# Designing an antibody Fv against A-type ATP synthase subunit F

The target is A-type ATP synthase subunit F from the TACK group.

Target sequence: MLEVEELKIVAIGDEDAVAGFKLAGVSEGKVAKTPEEVEAALKEAARDEEVAVVIITEDVASKAPSLLQELYLRPRPAIVEVPSKSGAVEEREDPIRELLRRAIGVEVSVG

Starting Fv, with heavy (HC) and light (LC) chains each numbered sequentially: VH: EVQLVESGGGLVQPKGSLKLSCAASGFTFSDYYMNWVRQAPGKGLEWVARIRDKANNYVTYYADSVKDRFTISRDDSQSMLYLQMNNLKTEDTAMYYCVRGSKDYWGQGTSVTVSS VL: DIQMTQSPASLSASVGETVTITCRASGNIEDQLAWFQQKQGKSPQLLVYNAALLDDGVPSRFSGSGSGTQYSLKINSLQPEDFGSYYCQHSYSLPRTFGGGTKLEIK

Co-folded model of the target and the binder:
Amino acid sequence: MLEVEELKIVAIGDEDAVAGFKLAGVSEGKVAKTPEEVEAALKEAARDEEVAVVIITEDVASKAPSLLQELYLRPRPAIVEVPSKSGAVEEREDPIRELLRRAIGVEVSVG
Amino acid sequence: EVQLVESGGGLVQPKGSLKLSCAASGFTFSDYYMNWVRQAPGKGLEWVARIRDKANNYVTYYADSVKDRFTISRDDSQSMLYLQMNNLKTEDTAMYYCVRGSKDYWGQGTSVTVSS
Amino acid sequence: DIQMTQSPASLSASVGETVTITCRASGNIEDQLAWFQQKQGKSPQLLVYNAALLDDGVPSRFSGSGSGTQYSLKINSLQPEDFGSYYCQHSYSLPRTFGGGTKLEIK
Repeated sequence: MLEVEELKIVAIGDEDAVAGFKLAGVSEGKVAKTPEEVEAALKEAARDEEVAVVIITEDVASKAPSLLQELYLRPRPAIVEVPSKSGAVEEREDPIRELLRRAIGVEVSVG
Repeated sequence: EVQLVESGGGLVQPKGSLKLSCAASGFTFSDYYMNWVRQAPGKGLEWVARIRDKANNYVTYYADSVKDRFTISRDDSQSMLYLQMNNLKTEDTAMYYCVRGSKDYWGQGTSVTVSS
Repeated sequence: DIQMTQSPASLSASVGETVTITCRASGNIEDQLAWFQQKQGKSPQLLVYNAALLDDGVPSRFSGSGSGTQYSLKINSLQPEDFGSYYCQHSYSLPRTFGGGTKLEIK
């Protein structure tokens, strides 16, 4: 049988955003709020060979604009910026799943 | 500061067994997938095995050259990575490195010599 | 499996020179290539990831480039501490194969 590599989606944002994305099925989250934390989280995700997609909230993304611009030049990971505010957990989960479908089409990660 | 310290290397006979250990510190070990990479004397680097973190169900992957003979494992409560090596061959002679998943940190290595 | 062909296998150069090391992949690896430096007697250290992004603390005289199947590491104004071995590695698929290495020696 052939080797199967699981590719993953990483979410970057505040605690609430990360929790919401993980409830929607995103495999990993990195809580980051300061510019230094955001830059570190983005670099770690970009170095991670298993990461195909990084979802980052717009408020957090604004804290590392130069690094994001460099990451957009590469075919992987794909960077998806999403709105920063969400409501209740159930409401957040529903909108987040719809954003994932709209931004990247169908389910990307298996795992 | 991140540290990875390998141990357990030594001289072993063909068909013998050896278990390598890697003690990790300075980071949240349970959040990272981990690798073993080896380097035969005077040769290049060869990836050996990978184990994913707890959130990814500790899934393991092996190079064909070691599959079914080596077992990678981890103990997150003690921040330890392991490599159980069975049915050793002379071509397994190498320096073995413990490597954090994004390959940004490497241990100093532990030497394994398989010789009659 | 994707094979990495690294050249040259060895290279002699003087301090202050500029050198280039290349890696060719047997298939498109979509910029998923890393470069490592290994000084004699030490473990490898990451220099470049994603073909062109420098790891933290790596001097700017190092630069990575390339796309598709052809990649290069360039070292401008070579310094004494740059001598050692260099390896590329792809991360596009399993197994994560390394190039055969380039030994950079002082002329």

Every structure and every change in binding here comes from computation, not experiment.

## LC CDR3 and the target's acidic loops

Does LC Gln32→Asn/Leu94→Arg make the Fv a weaker binder? No, it is predicted to be a stronger one. LC Asn32 hydrogen-bonds to target Arg76, which the glutamine only rested against. LC Leu94 lay against target Glu5, whereas the arginine forms a salt bridge with Glu6, a plausible match for this acidic stretch. Among other gains, LC Tyr92 meets target Met1. Either edit could be responsible, and both enter the parent, the best design so far.

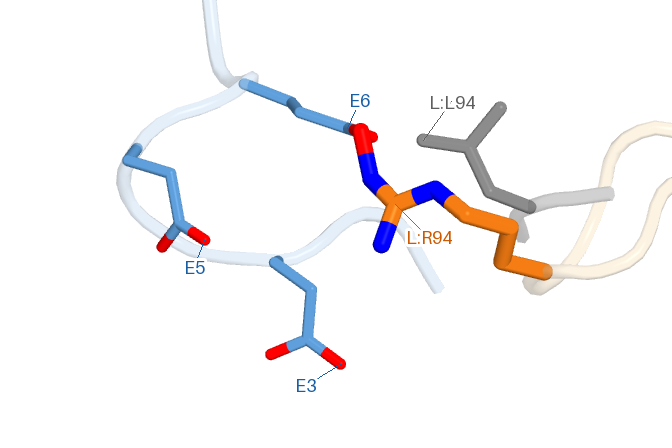
LC Leu94→Arg near target Glu3, Glu5 and Glu6, with the old side chain gray, the new one orange and the target blue. The close-ups each come from a single predicted structure, whose polar contacts are dashed; some don't hold up in repeat predictions, and the text doesn't count them.

Suppose we are weighing an order for HC Tyr33→Lys with LC Ser91→Leu/Arg96→Phe: does it bind better or worse than the parent? Better, the prediction says. HC Tyr33 hydrogen-bonded to target Asp48, while the positive lysine pairs with both Asp48 and Glu50. LC Phe96 gives up salt bridges to target Glu6 and Glu49 for hydrophobic contact with Leu2, and LC residue 91 stays against target Glu49. LC Tyr92 also gains a backbone hydrogen bond with target Leu2. All three edits carry forward.

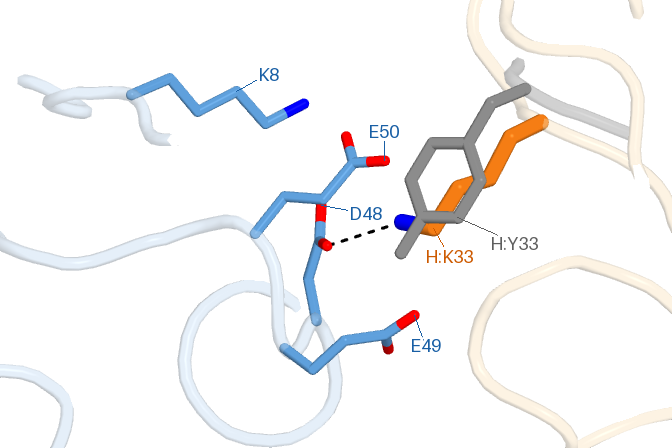
HC Tyr33→Lys beside target Lys8, Asp48, Glu49 and Glu50.

## Around target Arg47

What does HC Asn56→Gln/Ser102→Trp with LC Asn50→Gln do to binding? It impairs predicted binding. HC residue 56 remains peripheral, while HC Trp102 spreads beyond the serine's contact with target Arg47 to Glu44 and Asp48. LC Gln50 keeps its hydrogen bonds to the target backbone but loses the one to the Arg76 side chain. The larger residues may fit less comfortably, and the parent stays.

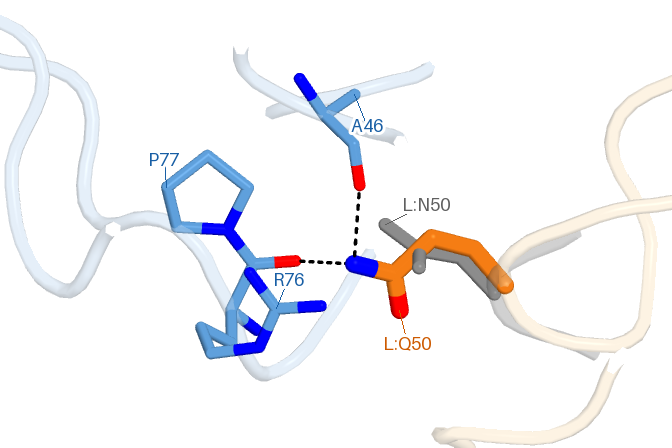
LC Asn50→Gln beside target Ala46, Arg76 and Pro77.

Is binding lost with HC Arg52→Tyr and LC Asp55→Tyr/Phe96→Arg? Yes, modelled binding declines sharply. The tyrosines still touch the target, but HC residue 52 loses its salt bridge to target Glu50, and LC residue 55 its bridge to target Arg47. LC Arg96 leaves target Leu2 to pair with Glu49 and Glu50, which apparently cannot compensate. The edits are dropped.

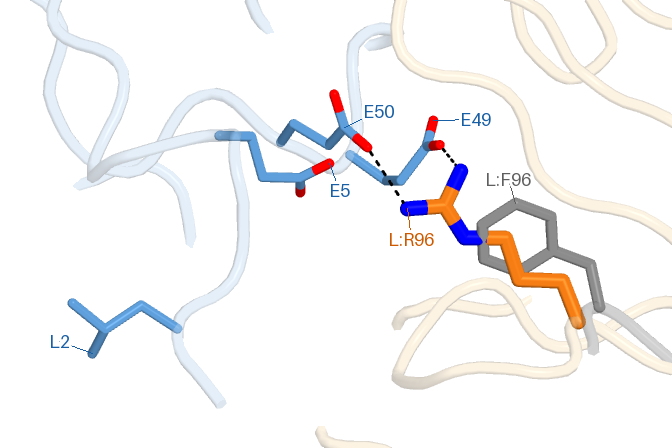
LC Phe96→Arg among target Leu2, Glu5, Glu49 and Glu50.

Could HC Ser102→Asp/Asp104→Tyr weaken the interaction? Yes, it is expected to, so the parent stands. The salt bridge to target Arg47 moves from HC position 104 to 102, and the tyrosine leans on that arginine. HC Asp102 also sits near target Glu44, where repulsion may cost something, although HC Arg100 gains a bridge to the same glutamate.

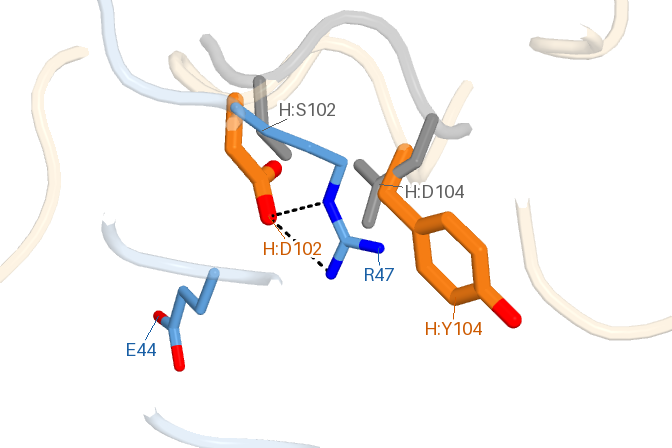
HC Ser102→Asp/Asp104→Tyr with target Glu44 and Arg47.

## LC CDR1 and CDR2

Does LC Glu30→Asn/Asp31→Asn/Leu53→Arg make a weaker binder? Yes, a far weaker one by prediction, and it is set aside. In the parent, LC Asp31 pairs with target Arg74, LC Glu30 grazes target Pro75, and LC Leu53 rests on target Glu70. The variant cannot be placed reliably on the target, so its contacts offer no explanation.

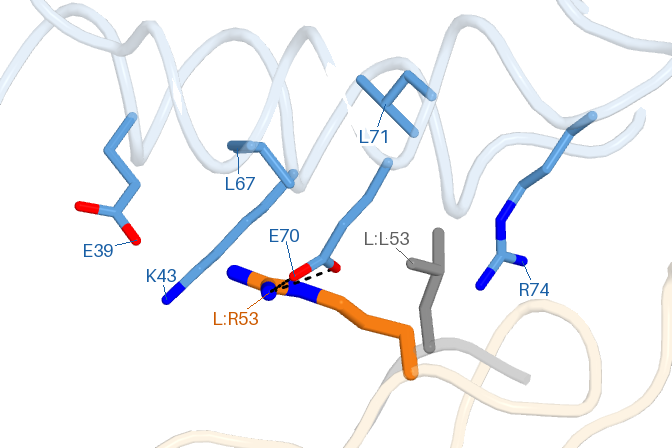
LC Leu53→Arg with target residues including Lys43, Glu70, Leu71 and Arg74.

## The HC loops and LC Tyr92

Would HC Gly101→Thr/Ser102→Ile/Lys103→Met with LC Tyr92→Lys bind better or worse than the parent? Much worse, as computed, so it is not kept. HC Ile102 adds target Asp48 to the serine's Arg47 contact, while its edited neighbours make little contact before or after. LC Lys92 loses the tyrosine's hold on target Met1 and Leu2. Releasing the target's N-terminus is a plausible cause, though this round does not isolate it.

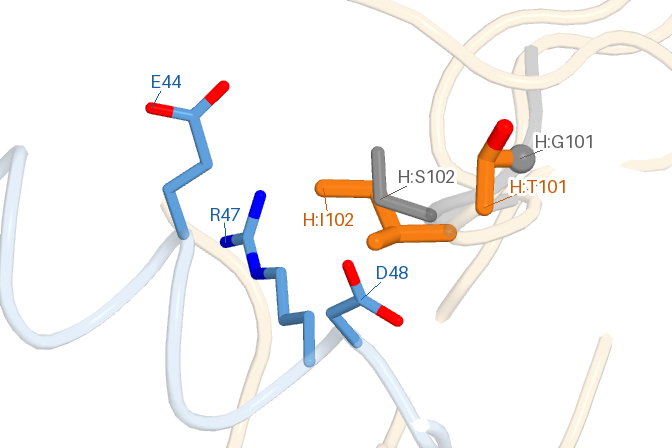
HC Gly101→Thr/Ser102→Ile near target Glu44, Arg47 and Asp48.

How does HC Arg52→Tyr/Asp104→Thr with LC Tyr92→Thr/Phe96→Ile affect binding? It severely impairs predicted binding, and the parent remains. The edits remove the charges that paired with target Glu50 and Arg47, along with the aromatic residues against Met1 and Leu2. No trustworthy pose emerges to show which loss matters.

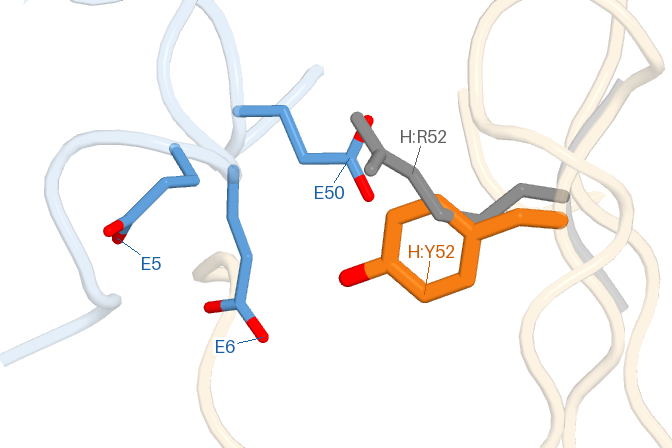
HC Arg52→Tyr, laid onto the parent's pose, near target Glu5, Glu6 and Glu50.

Is binding lost with HC Arg52→Phe/Asn56→Leu and LC Tyr92→Asn? Yes, computed binding falls steeply, and the edits are discarded. HC Asn56 only brushed target Lys8, but HC Arg52 bonded to the target's Glu6 backbone and Glu50, which a phenylalanine side chain cannot reproduce. The LC ring against target Met1 goes too. With the variant's placement uncertain, these are only suspects.

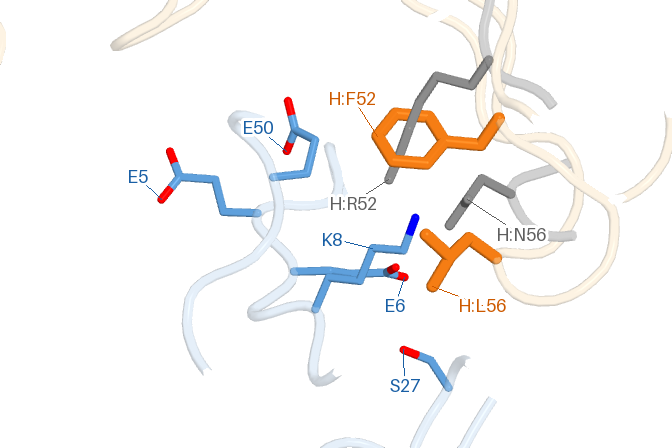
HC Arg52→Phe/Asn56→Leu with target Glu5, Glu6, Lys8, Ser27 and Glu50.

Could HC Asp53→Ser/Asn56→Asp weaken the interaction? Unlikely, as it is predicted to stay similar. HC residue 53 has no lasting target contact either way. HC Asp56 turns a glancing contact with target Lys8 into a salt bridge, but also lies near the negative Glu50. Attraction and repulsion may cancel, and the parent is retained.

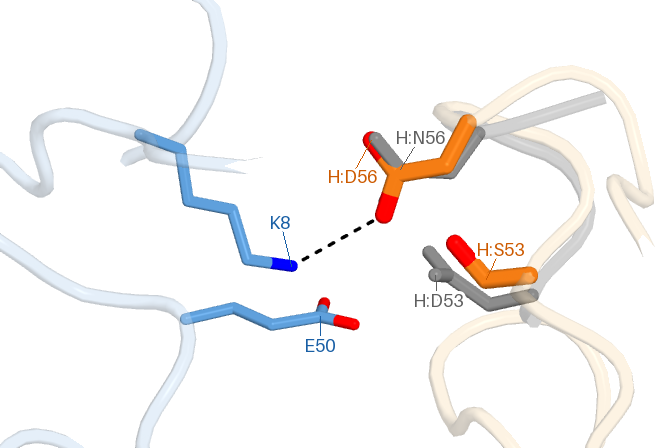
HC Asp53→Ser/Asn56→Asp near target Lys8 and Glu50.

## Both chains along target Ala46 to Glu50

Does LC Asn50→Ala/Phe96→Val make the Fv a weaker binder? Yes, much weaker in the model, so neither edit stays. LC Ala50 cannot make the asparagine's hydrogen bonds to target Ala46 and Arg76, and LC Val96 touches target Glu49 instead of Leu2. The Fv shifts position, and HC Arg50 loses its bridge to target Glu50. The original pair may help hold the binder in register.

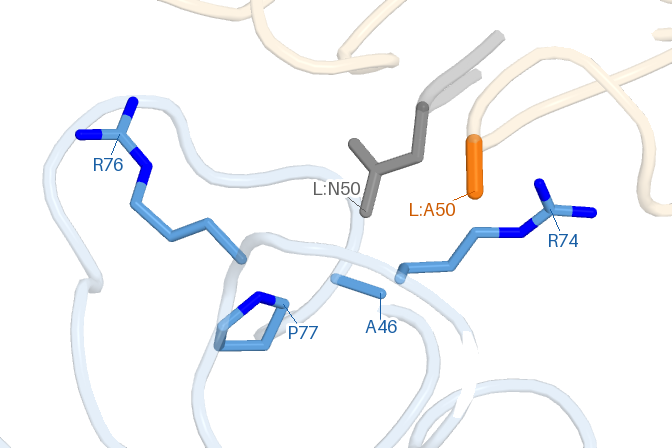
LC Asn50→Ala beside target Ala46, Arg74, Arg76 and Pro77.

If we ordered HC Lys33→Arg/Arg50→Asn with LC Glu30→Tyr/Leu91→Lys, should we expect better or worse binding? Far worse, according to the prediction, so the parent holds. There, HC Lys33 and HC Arg50 together pair with target Asp48, Glu49 and Glu50, LC Leu91 lies against target Glu49, and LC Glu30 is marginal. The variant has no dependable pose, but its result suggests that positive charge alone is not enough.

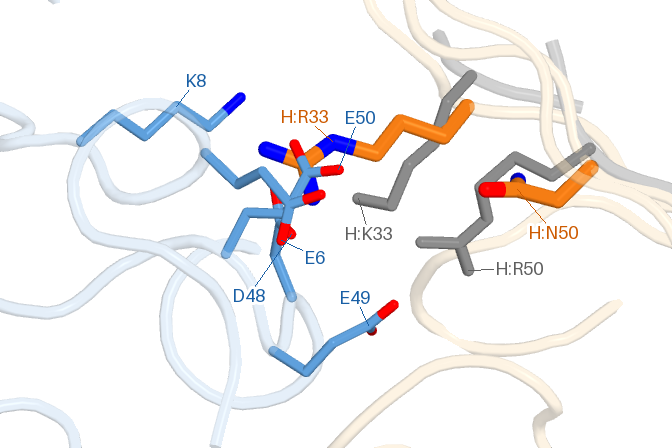
HC Lys33→Arg/Arg50→Asn, laid onto the parent's pose, with target Glu6, Lys8, Asp48, Glu49 and Glu50.

What does HC Arg52→Gly with LC Leu91→Ser/Tyr92→Leu do to binding? It greatly impairs modelled binding and is left behind. LC Ser91 still meets target Glu49, but HC Gly52 lets go of target Glu6 and Glu50, and LC Leu92 of target Met1 and Leu2. These losses probably outweigh a new salt bridge from LC Arg94 to target Glu50.

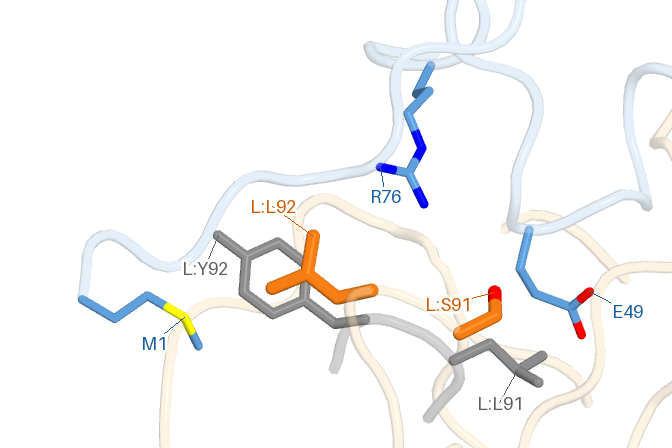
LC Leu91→Ser/Tyr92→Leu with target Met1, Glu49 and Arg76.

## The LC side, from target Pro75 to Met1

Is binding lost with HC Lys103→Phe and LC Glu30→Asn/Asp31→Gly/Asp55→Glu? No, a gain is predicted, and this becomes the parent. LC Asn30 settles against target Pro75, while LC Gly31 gives up the salt bridge to target Arg74. LC Glu55 preserves the bridge to target Arg47 as HC Asp104 loses its own. HC residue 103 goes from slight contact to no steady one, but neighbouring HC Ser102 gains hydrogen bonds to target Glu49 and the Arg47 backbone. The loops may seat better overall, though no single edit can claim the credit.

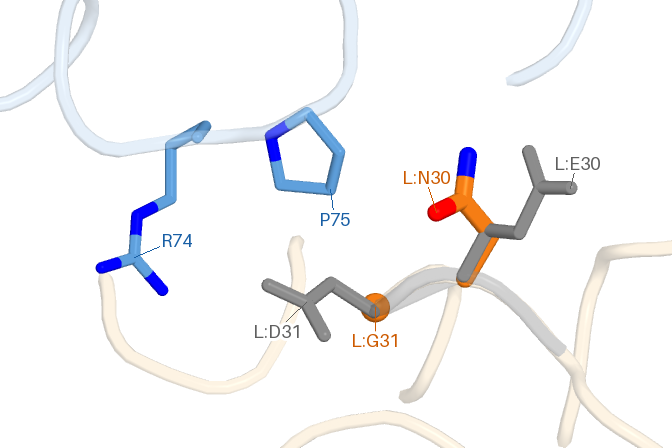
LC Glu30→Asn/Asp31→Gly beside target Arg74 and Pro75.

Could HC Asp104→Arg with LC Gly31→Ser/Tyr49→Ser weaken the interaction? Yes, it is expected to weaken it greatly, and the parent is unchanged. LC Gly31 only skimmed target Pro75, but LC Tyr49 covered target Ala46 and Arg47. Removing that ring or putting a positive charge near target Arg47 could hurt, although the variant's pose is too uncertain to tell.

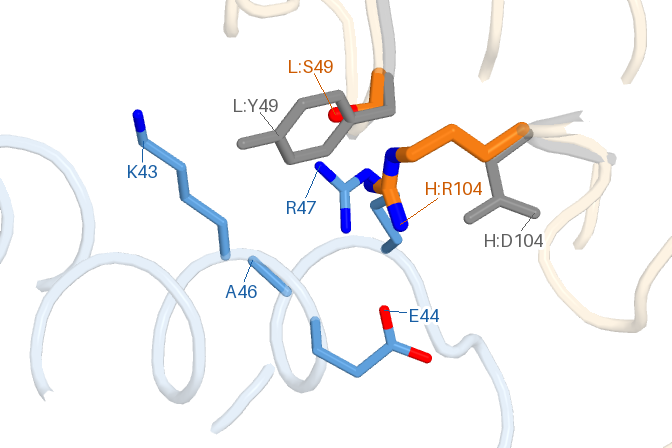
LC Tyr49→Ser and HC Asp104→Arg, laid onto the parent's pose, with target Lys43, Glu44, Ala46 and Arg47.

Does LC Leu53→Glu/Tyr92→Trp make a weaker binder? Yes, predicted binding is far weaker, and the edits are not adopted. LC Leu53 lightly touched target Ala46, Glu70 and Leu71, so a glutamate there might be repelled by Glu70. Tryptophan might not fit the tyrosine's place at target Met1 and Leu2. Without a reliable pose, both ideas remain guesses.

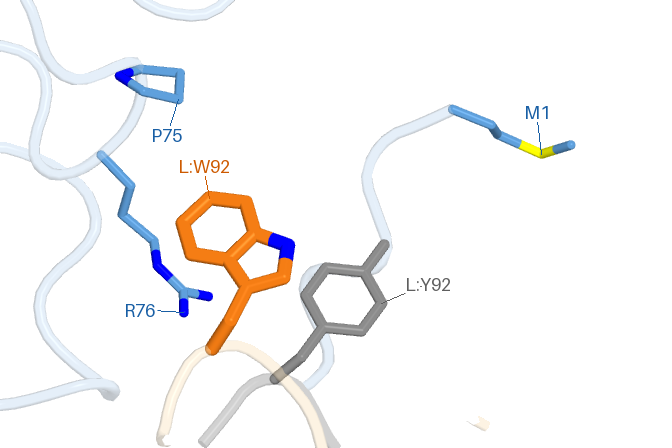
LC Tyr92→Trp near target Met1, Pro75 and Arg76.

## The whole interface

The best design combines HC Tyr33→Lys/Lys103→Phe with LC Glu30→Asn/Asp31→Gly/Gln32→Asn/Asp55→Glu/Ser91→Leu/Leu94→Arg/Arg96→Phe. It is predicted to bind far better than the starting Fv, with a confidently modelled interface.

Final sequence: VH: EVQLVESGGGLVQPKGSLKLSCAASGFTFSDYKMNWVRQAPGKGLEWVARIRDKANNYVTYYADSVKDRFTISRDDSQSMLYLQMNNLKTEDTAMYYCVRGSFDYWGQGTSVTVSS VL: DIQMTQSPASLSASVGETVTITCRASGNINGNLAWFQQKQGKSPQLLVYNAALLEDGVPSRFSGSGSGTQYSLKINSLQPEDFGSYYCQHLYSRPFTFGGGTKLEIK

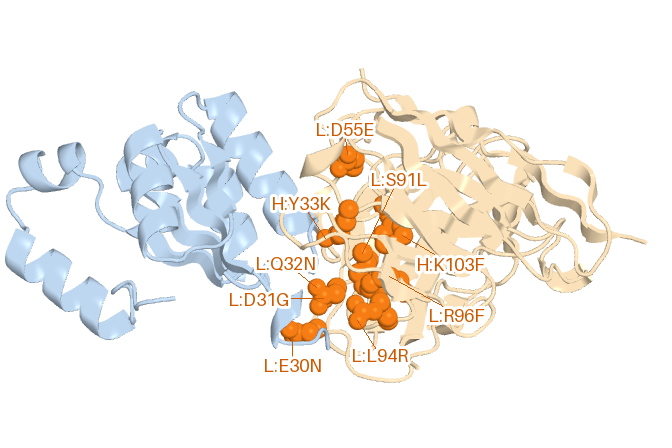
The final complex, with the target pale blue, the binder pale orange and side chains that differ from the start as orange spheres.

The predictions favor well-placed positive side chains against the target's acidic patch: HC Lys33, Arg50 and Arg52 facing target Asp48 to Glu50, and LC Arg94 facing target Glu6. Target Arg47 and Lys43 suit acids at LC positions 55 and 56, with LC Tyr49 and the small, polar HC Ser102 alongside. At the target's N-terminus the favored designs keep the aromatic LC Tyr92 and Phe96, and around target Arg76 they keep the short hydrogen-bonding LC Asn32 and Asn50.

Every variant that replaces HC Arg52 or LC Tyr92 is predicted to bind far worse, as is every one that replaces LC Phe96 once it is in place. Those that change HC Ser102 or LC Asn50 also fall behind. These edits always come with others, so their individual costs are inferred. Still, the predictions favor leaving those positions alone and exploring lightly engaged ones, such as HC 53 and 56.